Researcher: The target is YfaE, a 2Fe-2S ferredoxin from Enterobacterales: MKAWLRRKNDSKKLEINYQGTTFIGNNQQILLEQLEMQGLRIPYSCRAGICGACRLTLESGEVSPLKASAIGKDGTVLACSCIPSSDVVLG

The starting nanobody, numbered sequentially, is: QVQLVEYGGGSVQAGGYLRLSCVASGSDLSIIWTGWYRQAPGKERELVASILSDGGTDYADSVKGRFTISRDNAKNTVYLQMNSLKPEDTAVYYCAALADSPGYLLYWGQGTQVTVSS

Here is the predicted structure of the unmutated complex.
């Protein structure tokens, strides 16, 4: 039981709220991909986290960044370069 | 599915070096991104270094010039060379890899402890 409770790479379901719309996502897929799978249109240009077009406000929750610039100092994240690690609320 | 195992953790004196390995195994390995994260007691997990399938790398400011990430595609292994180690580098180090198929899933290793004594 102890190992199951401590594993960080277990797939888990989590709630993603985007601008008032809530859906069930996961901690294994890029945030942008999960939003697009719900039919939500998020701007992007490079998908590499350079142009900033996929930047969203992270109102609550945590993400695992795929590059240092994916987490902004102003409470934003780059959806194309991070993966949710908890329930998240996005603006 | 992809499984990741970290090797190379241990204890060293400040100023020392370690090399971590992240070995990927599984069926149909097509990894587009590999990263090393670390988590010290009482702190949030932070990205340390990452490498793209095209060779592009990214580093946290706290490790630039000291750590080097590299990849050996023939062995499905990503390395983190850690030089000039400091007590502040003490943490559990986790490797993670983003698979190209299907669904672009992120896989995690179980972690390896690095302890740097002053």
């Amino acid at each position: 039981m102890k190992a199951w409770l401590r594993r960080k790479n277990d797939s888990k379901k989590l709630e993603i709220n985007y601008q008032g719309t809530t859906f069930i996502g996961n901690n294994q897929q890029i945030l942008l991909e999960q939003l697009e799978m719900q039919g939500l249109r998020i701007p992007y240009s490079c998908r590499a986290g350079i142009c900033g077009a996929c930047r969203l406000t992270l109102e609550s929750g945590e993400v695992s960044p795929l590059k240092a610039s994916a987490i902004g100092k102003d409470g934003t994240v780059l959806a194309c370069s991070c993966i949710p690690s908890s329930d998240v609320v996005l603006g | 599915q992809v499984q990741l195992v970290e090797y190379g953790g241990g204890s060293v004196q400040a100023g020392g070096y370690l090399r971590l390995s992240c070995v990927a195994s599984g069926s149909d390995l097509s990894i587009i991104w590999t990263g090393w994260y670390r988590q010290a007691p009482g702190k949030e997990r932070e990205l340390v270094a990452s490498i793209l399938s095209d060779g592009g790398t990214d580093y946290a400011d706290s490790v630039k010039g000291r750590f080097t990430i590299s990849r050996d595609n023939a062995k499905n292994t990503v390395y983190l060379q850690m030089n000039s180690l400091k007590p502040e580098d003490t943490a559990v180090y986790y490797c993670a890899a983003l698979a190209d198929s299907p669904g672009y899933l992120l896989y995690w290793g179980q972690g390896t402890q690095v302890t740097v004594s002053s």

Modeller: All structures and outcomes here are computed predictions, and none is confirmed by experiment.

Researcher: What do W33->I in CDR1 and G56->S in CDR2 do together?

Modeller: The pair is predicted to strengthen binding, and this mutant becomes the parent. I33 keeps tryptophan's contact with target L66 but gives up its hydrogen bond to that residue's backbone. Position 56 makes no lasting contact either way. The nanobody settles differently: its D58, L98 and Y104 gain contacts with target A68, L66 and I30 respectively, while its E44 leaves the like-charged target E62. Binder Y37 loses its contact with target S64, and binder L106 loses a hydrogen bond to target Q28. Neither mutation can take the credit alone.

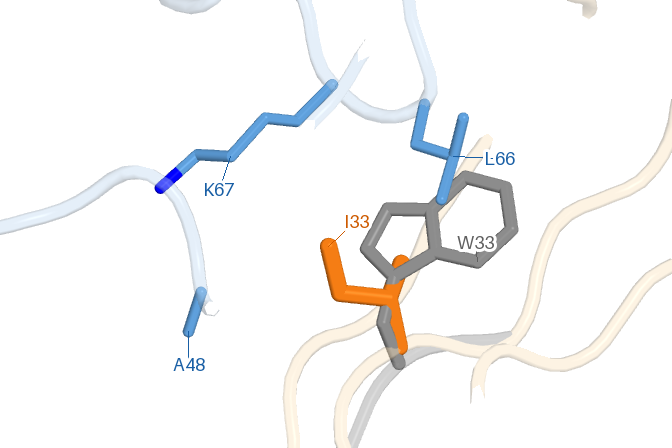
W33->I near target L66 and K67, with the old binder overlaid on the new pose, the old side chain gray, the new one orange and target residues blue. Here and below, any dashes link polar atoms that lie close in one sampled model; only those that persist from model to model count as bonds in the text.

Researcher: What about I33->S with G103->Y in CDR3?

Modeller: That mutant is expected to be a much weaker binder, and it cannot be placed reliably on the target. Serine removes the hydrophobic side chain that meets target L66, while tyrosine adds bulk where glycine only grazes target E33. Either could be responsible.

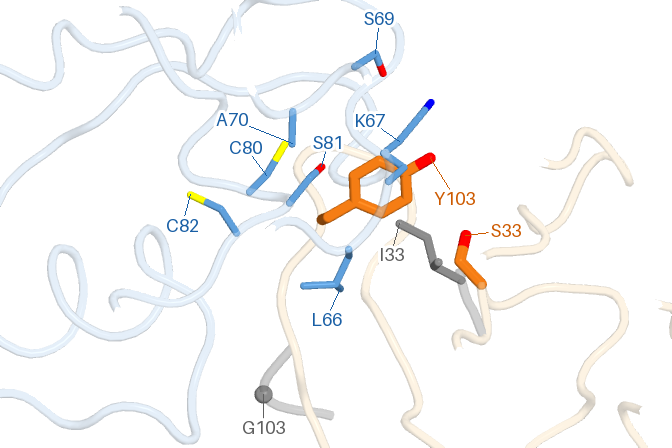
I33->S and G103->Y overlaid on the parent's pose, with target residues including L66, K67 and C80.

Researcher: And I33->L alone?

Modeller: It is predicted to be harmful, and the binding mode becomes uncertain. Leucine is about as large and hydrophobic as isoleucine but branches farther from the backbone, which suggests that shape matters beside target L66. I33 stays.

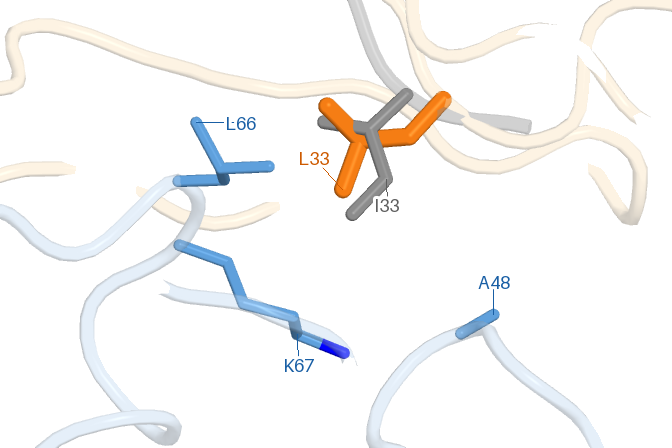
I33->L near target A48, L66 and K67.

Researcher: How does Y104->R in CDR3 fare?

Modeller: This mutant is predicted to bind far more tightly and becomes the parent. Tyrosine lies against target I30 and R47, whereas arginine forms a salt bridge with target E33. Pairing a long, positive side chain with that helix glutamate probably drives the gain. The nanobody also repositions, so its L106 gains contact and a hydrogen bond with target Q28. This comes even though binder L98 leaves target L66 and binder E44 returns close to target E62.

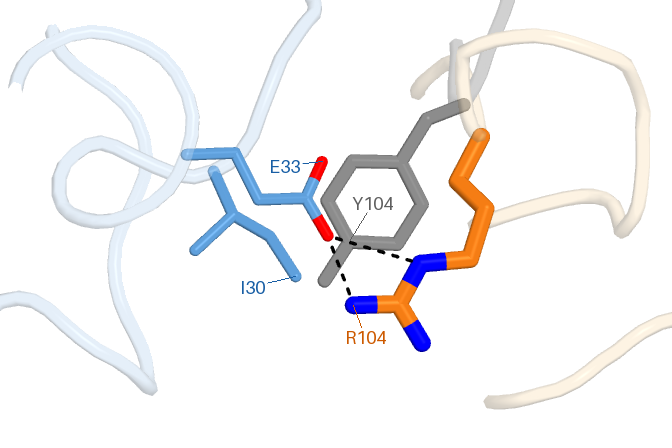
Y104->R beside target I30 and E33, with the old binder overlaid on the new pose.

Researcher: What happens with G103->N next door?

Modeller: It is predicted to be harmless, with no gain either, so glycine stays. The glycine backbone hydrogen-bonds to target Q29 in this parent, and asparagine makes no persistent contact. That bond appears dispensable.

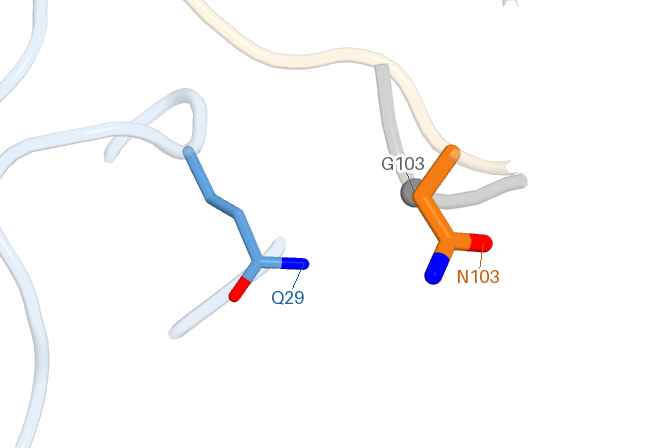
G103->N near target Q29.

Researcher: And R104->S?

Modeller: The mutation is predicted to weaken binding greatly, leaving no dependable placement. Serine is short and uncharged, so it cannot make the salt bridge with target E33. Together with the tyrosine comparison, this points to the charge pair as an anchor.

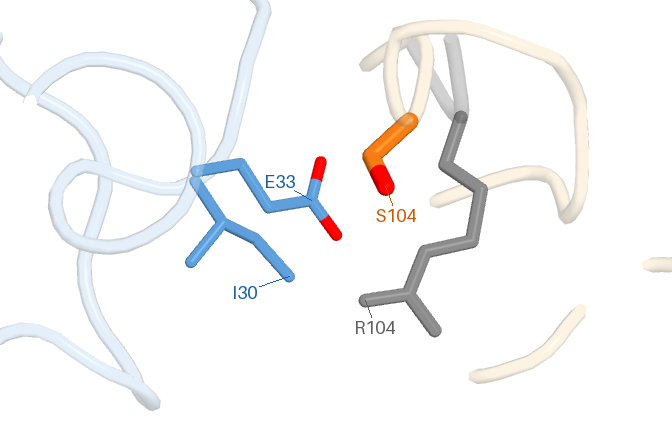
R104->S overlaid on the parent's pose, near target I30 and E33.

Researcher: What does T57->P in CDR2 do?

Modeller: It is predicted to be helpful, and the mutant takes over as parent. Neither residue holds a contact with the target. Elsewhere, binder Y37 gains packing against target P65 and binder L52 against target K67, while binder D58 loses packing against target A68 but keeps a hydrogen bond there. Proline restricts the backbone and may hold CDR2 in a suitable shape, though that is an inference.

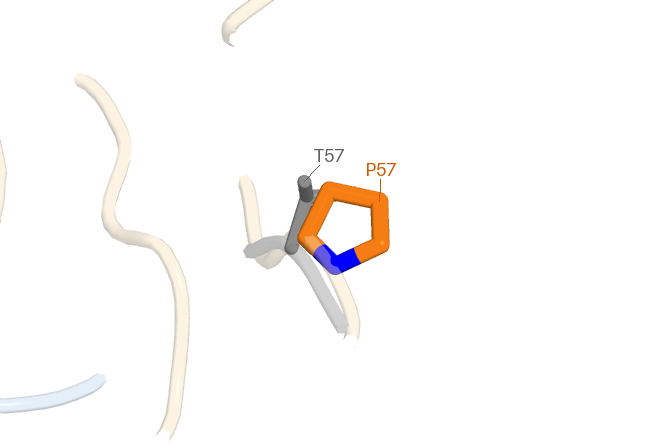
T57->P, with no target residue close enough to draw.

Researcher: How about I33->F together with L98->V in CDR3?

Modeller: This is a poorer predicted binder, so neither mutation is kept. F33 still meets target L66, but the shorter V98 loses leucine's contact with target I30 and only brushes target I83. Binder Y37, L47 and L52 lose packing along target P65 to A68. New contacts from binder D58 to target K67 and from binder G103 to target Q29 apparently don't compensate. The two mutations' effects cannot be separated.

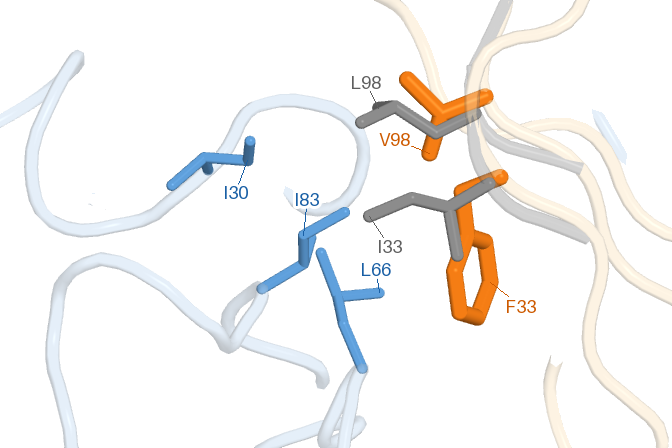
I33->F and L98->V with target I30, L66 and I83.

Researcher: What about T34->M in CDR1?

Modeller: The mutant is predicted to bind more weakly. Neither side chain engages the target, but binder L52 loses its contact with target K67. The longer methionine may disturb the neighbouring loops indirectly.

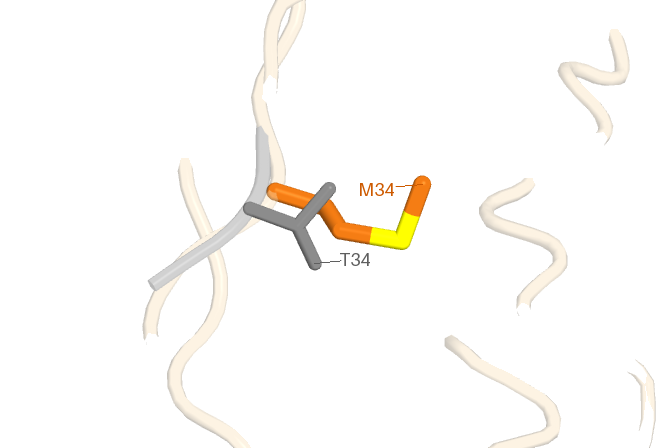
T34->M, with no target residue within drawing range.

Researcher: And D58->L in CDR2?

Modeller: It is predicted to be very harmful, and no trustworthy arrangement of the complex emerges. Aspartate hydrogen-bonds to the backbone of target A68. Leucine is similar in shape, but its side chain cannot hydrogen-bond, so this spot probably needs a polar partner.

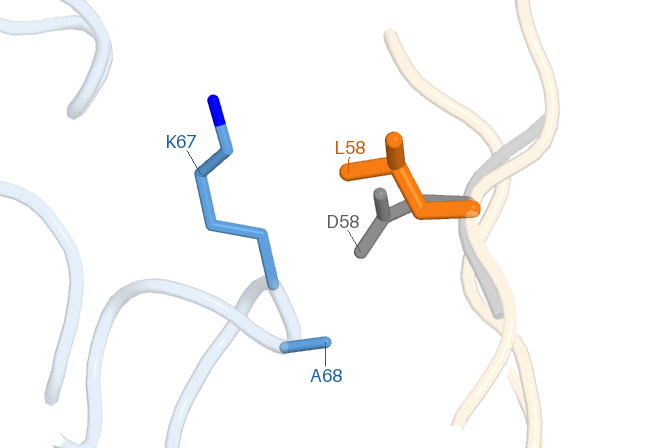
D58->L overlaid on the parent's pose, beside target K67 and A68.

Researcher: What comes of A99->V in CDR3?

Modeller: Predicted binding is essentially unchanged, and alanine stays. Neither residue has a stable contact with the target. Binder Y37 loses its packing against target P65, at no evident cost.

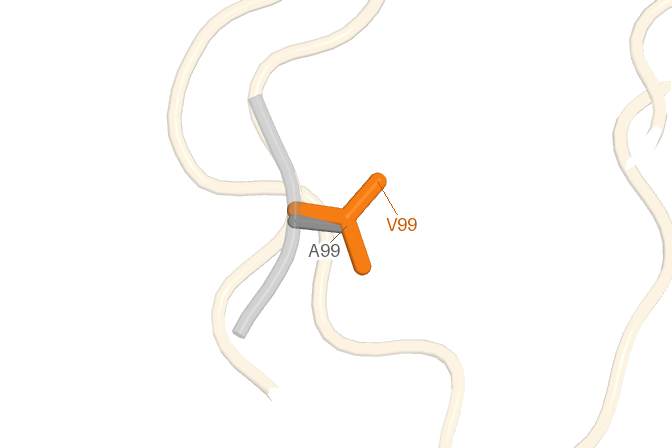
A99->V, with no target residue near enough to show.

Researcher: And G103->S?

Modeller: That is predicted to be harmless and brings no advantage, so it isn't carried forward. In this parent, glycine has no lasting target contact, and serine adds none. Binder Y37 again loses its packing against target P65. As with asparagine, position 103 seems to tolerate a small polar side chain.

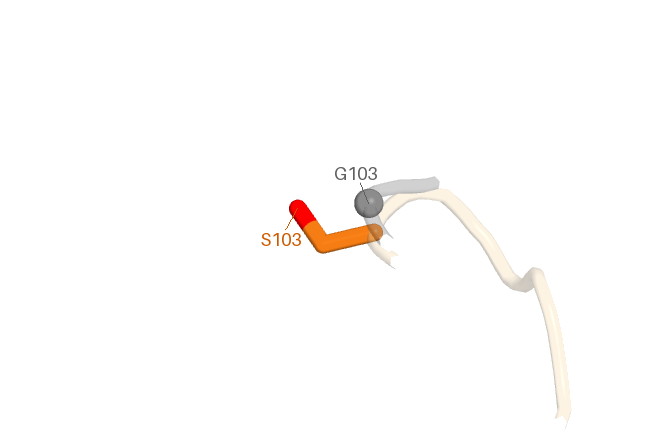
G103->S, with no target residue close enough to draw.

Researcher: What about D58->F with Y59->F, both in CDR2?

Modeller: The double mutant is a far poorer predicted binder, with no reliable docking position. F58 cannot make aspartate's hydrogen bond to the backbone of target A68, and F59 removes the hydroxyl from a tyrosine that only skims A68. The leucine result makes position 58 the likelier cause, but Y59->F is not tested alone.

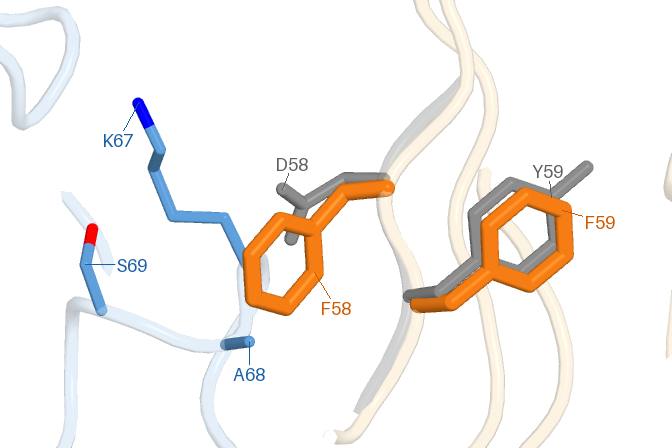
D58->F and Y59->F overlaid on the parent's pose, near target K67, A68 and S69.

Researcher: How does D100->Y in CDR3 do?

Modeller: It is expected to be a weaker binder. A small, negative side chain becomes a large aromatic one, but neither keeps in touch with the target, so the contacts don't explain the loss.

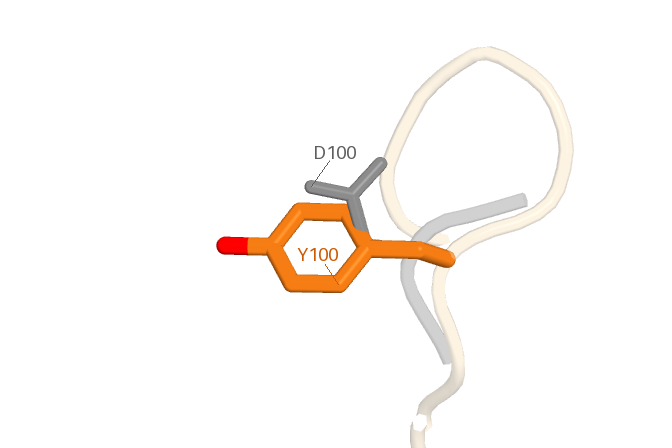
D100->Y, with no target residue within drawing range.

Researcher: And P102->G in the same loop?

Modeller: The predicted effect is neutral, and the parent is retained. Neither residue makes a sustained contact, and proline's rigidity seems unnecessary here.

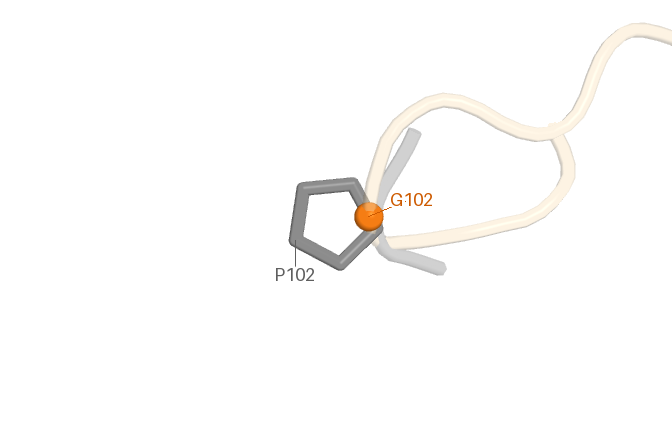
P102->G, with no target residue near enough to show.

Researcher: What does D58->E do?

Modeller: It is predicted to weaken binding. Glutamate keeps the hydrogen bond to the backbone of target A68, adds packing and a salt bridge with target K67, and hydrogen-bonds to target S69. Binder L47 also gains contact with target P65, but binder Y37 and L52 lose their packing against target P65 and K67. The longer side chain may unsettle the surrounding fit, so extra contacts need not mean a better design. Aspartate stays.

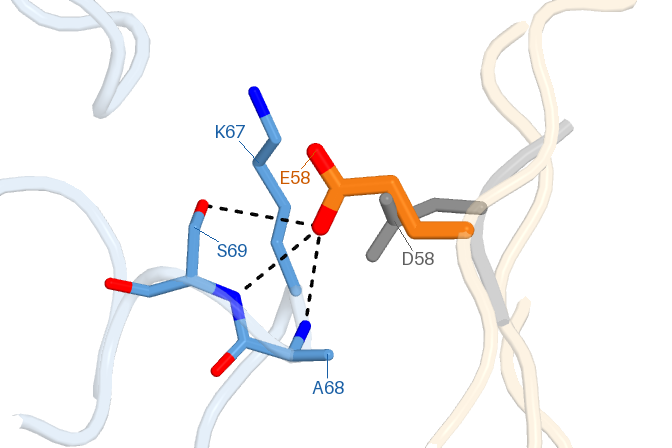
D58->E beside target K67, A68 and S69.

Researcher: And L105->M in CDR3?

Modeller: This mutant is predicted to bind more weakly. Leucine rests against both target Q28 and Q29, while methionine meets only Q28. The branched side chain probably covers that surface better.

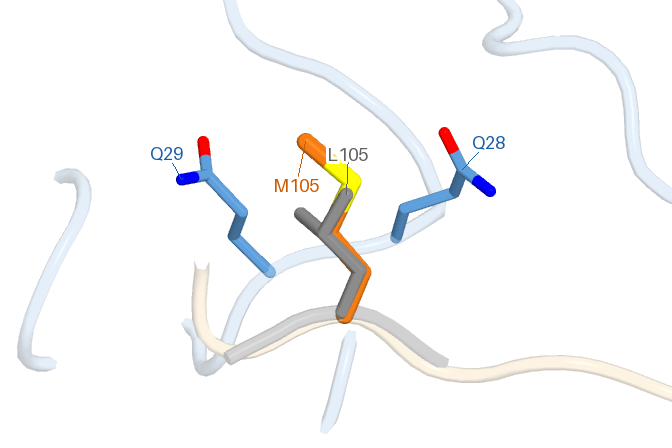
L105->M beside target Q28 and Q29.

Researcher: Which design is best overall?

Modeller: It is the one carrying W33->I, G56->S, T57->P and Y104->R. It is predicted to bind far more tightly than the starting nanobody, and its interface is modelled with confidence.

Its sequence is: QVQLVEYGGGSVQAGGYLRLSCVASGSDLSIIITGWYRQAPGKERELVASILSDGSPDYADSVKGRFTISRDNAKNTVYLQMNSLKPEDTAVYYCAALADSPGRLLYWGQGTQVTVSS

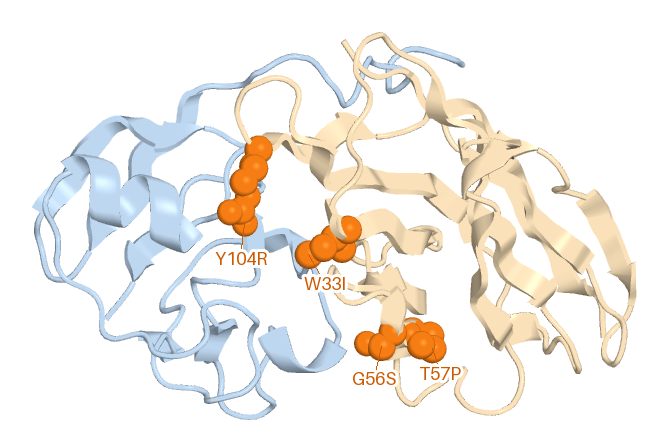
The whole final complex, with the target pale blue, the binder pale orange and the side chains that differ from the start as orange spheres.

Researcher: So what does this target want from a binder?

Modeller: The predictions favor a binder that holds two patches. At target Q28 to E33, they favor arginine at binder 104 to pair with E33, and leucine at 105 against Q28 and Q29. Binder L98 covers target I30, and binder L106 meets target Q28 and I83, though neither is tested alone.

Along target P65 to A68, they favor isoleucine at binder 33 against L66 and a short hydrogen-bond acceptor, aspartate, at 58 for the A68 backbone. Proline at 57 appears to help indirectly. Binder Y37 and S50 add hydrogen bonds to this stretch's backbone, and binder L47 and L52 lie against it, all unmutated here.

Binder positions 99, 102 and 103 tolerate the small substitutions tried, without gain. The predictions argue against losing the arginine at 104, making 58 hydrophobic or longer, and using leucine at 33 or methionine at 105. They also disfavor methionine at 34 and tyrosine at 100, even though neither position has a lasting contact with the target.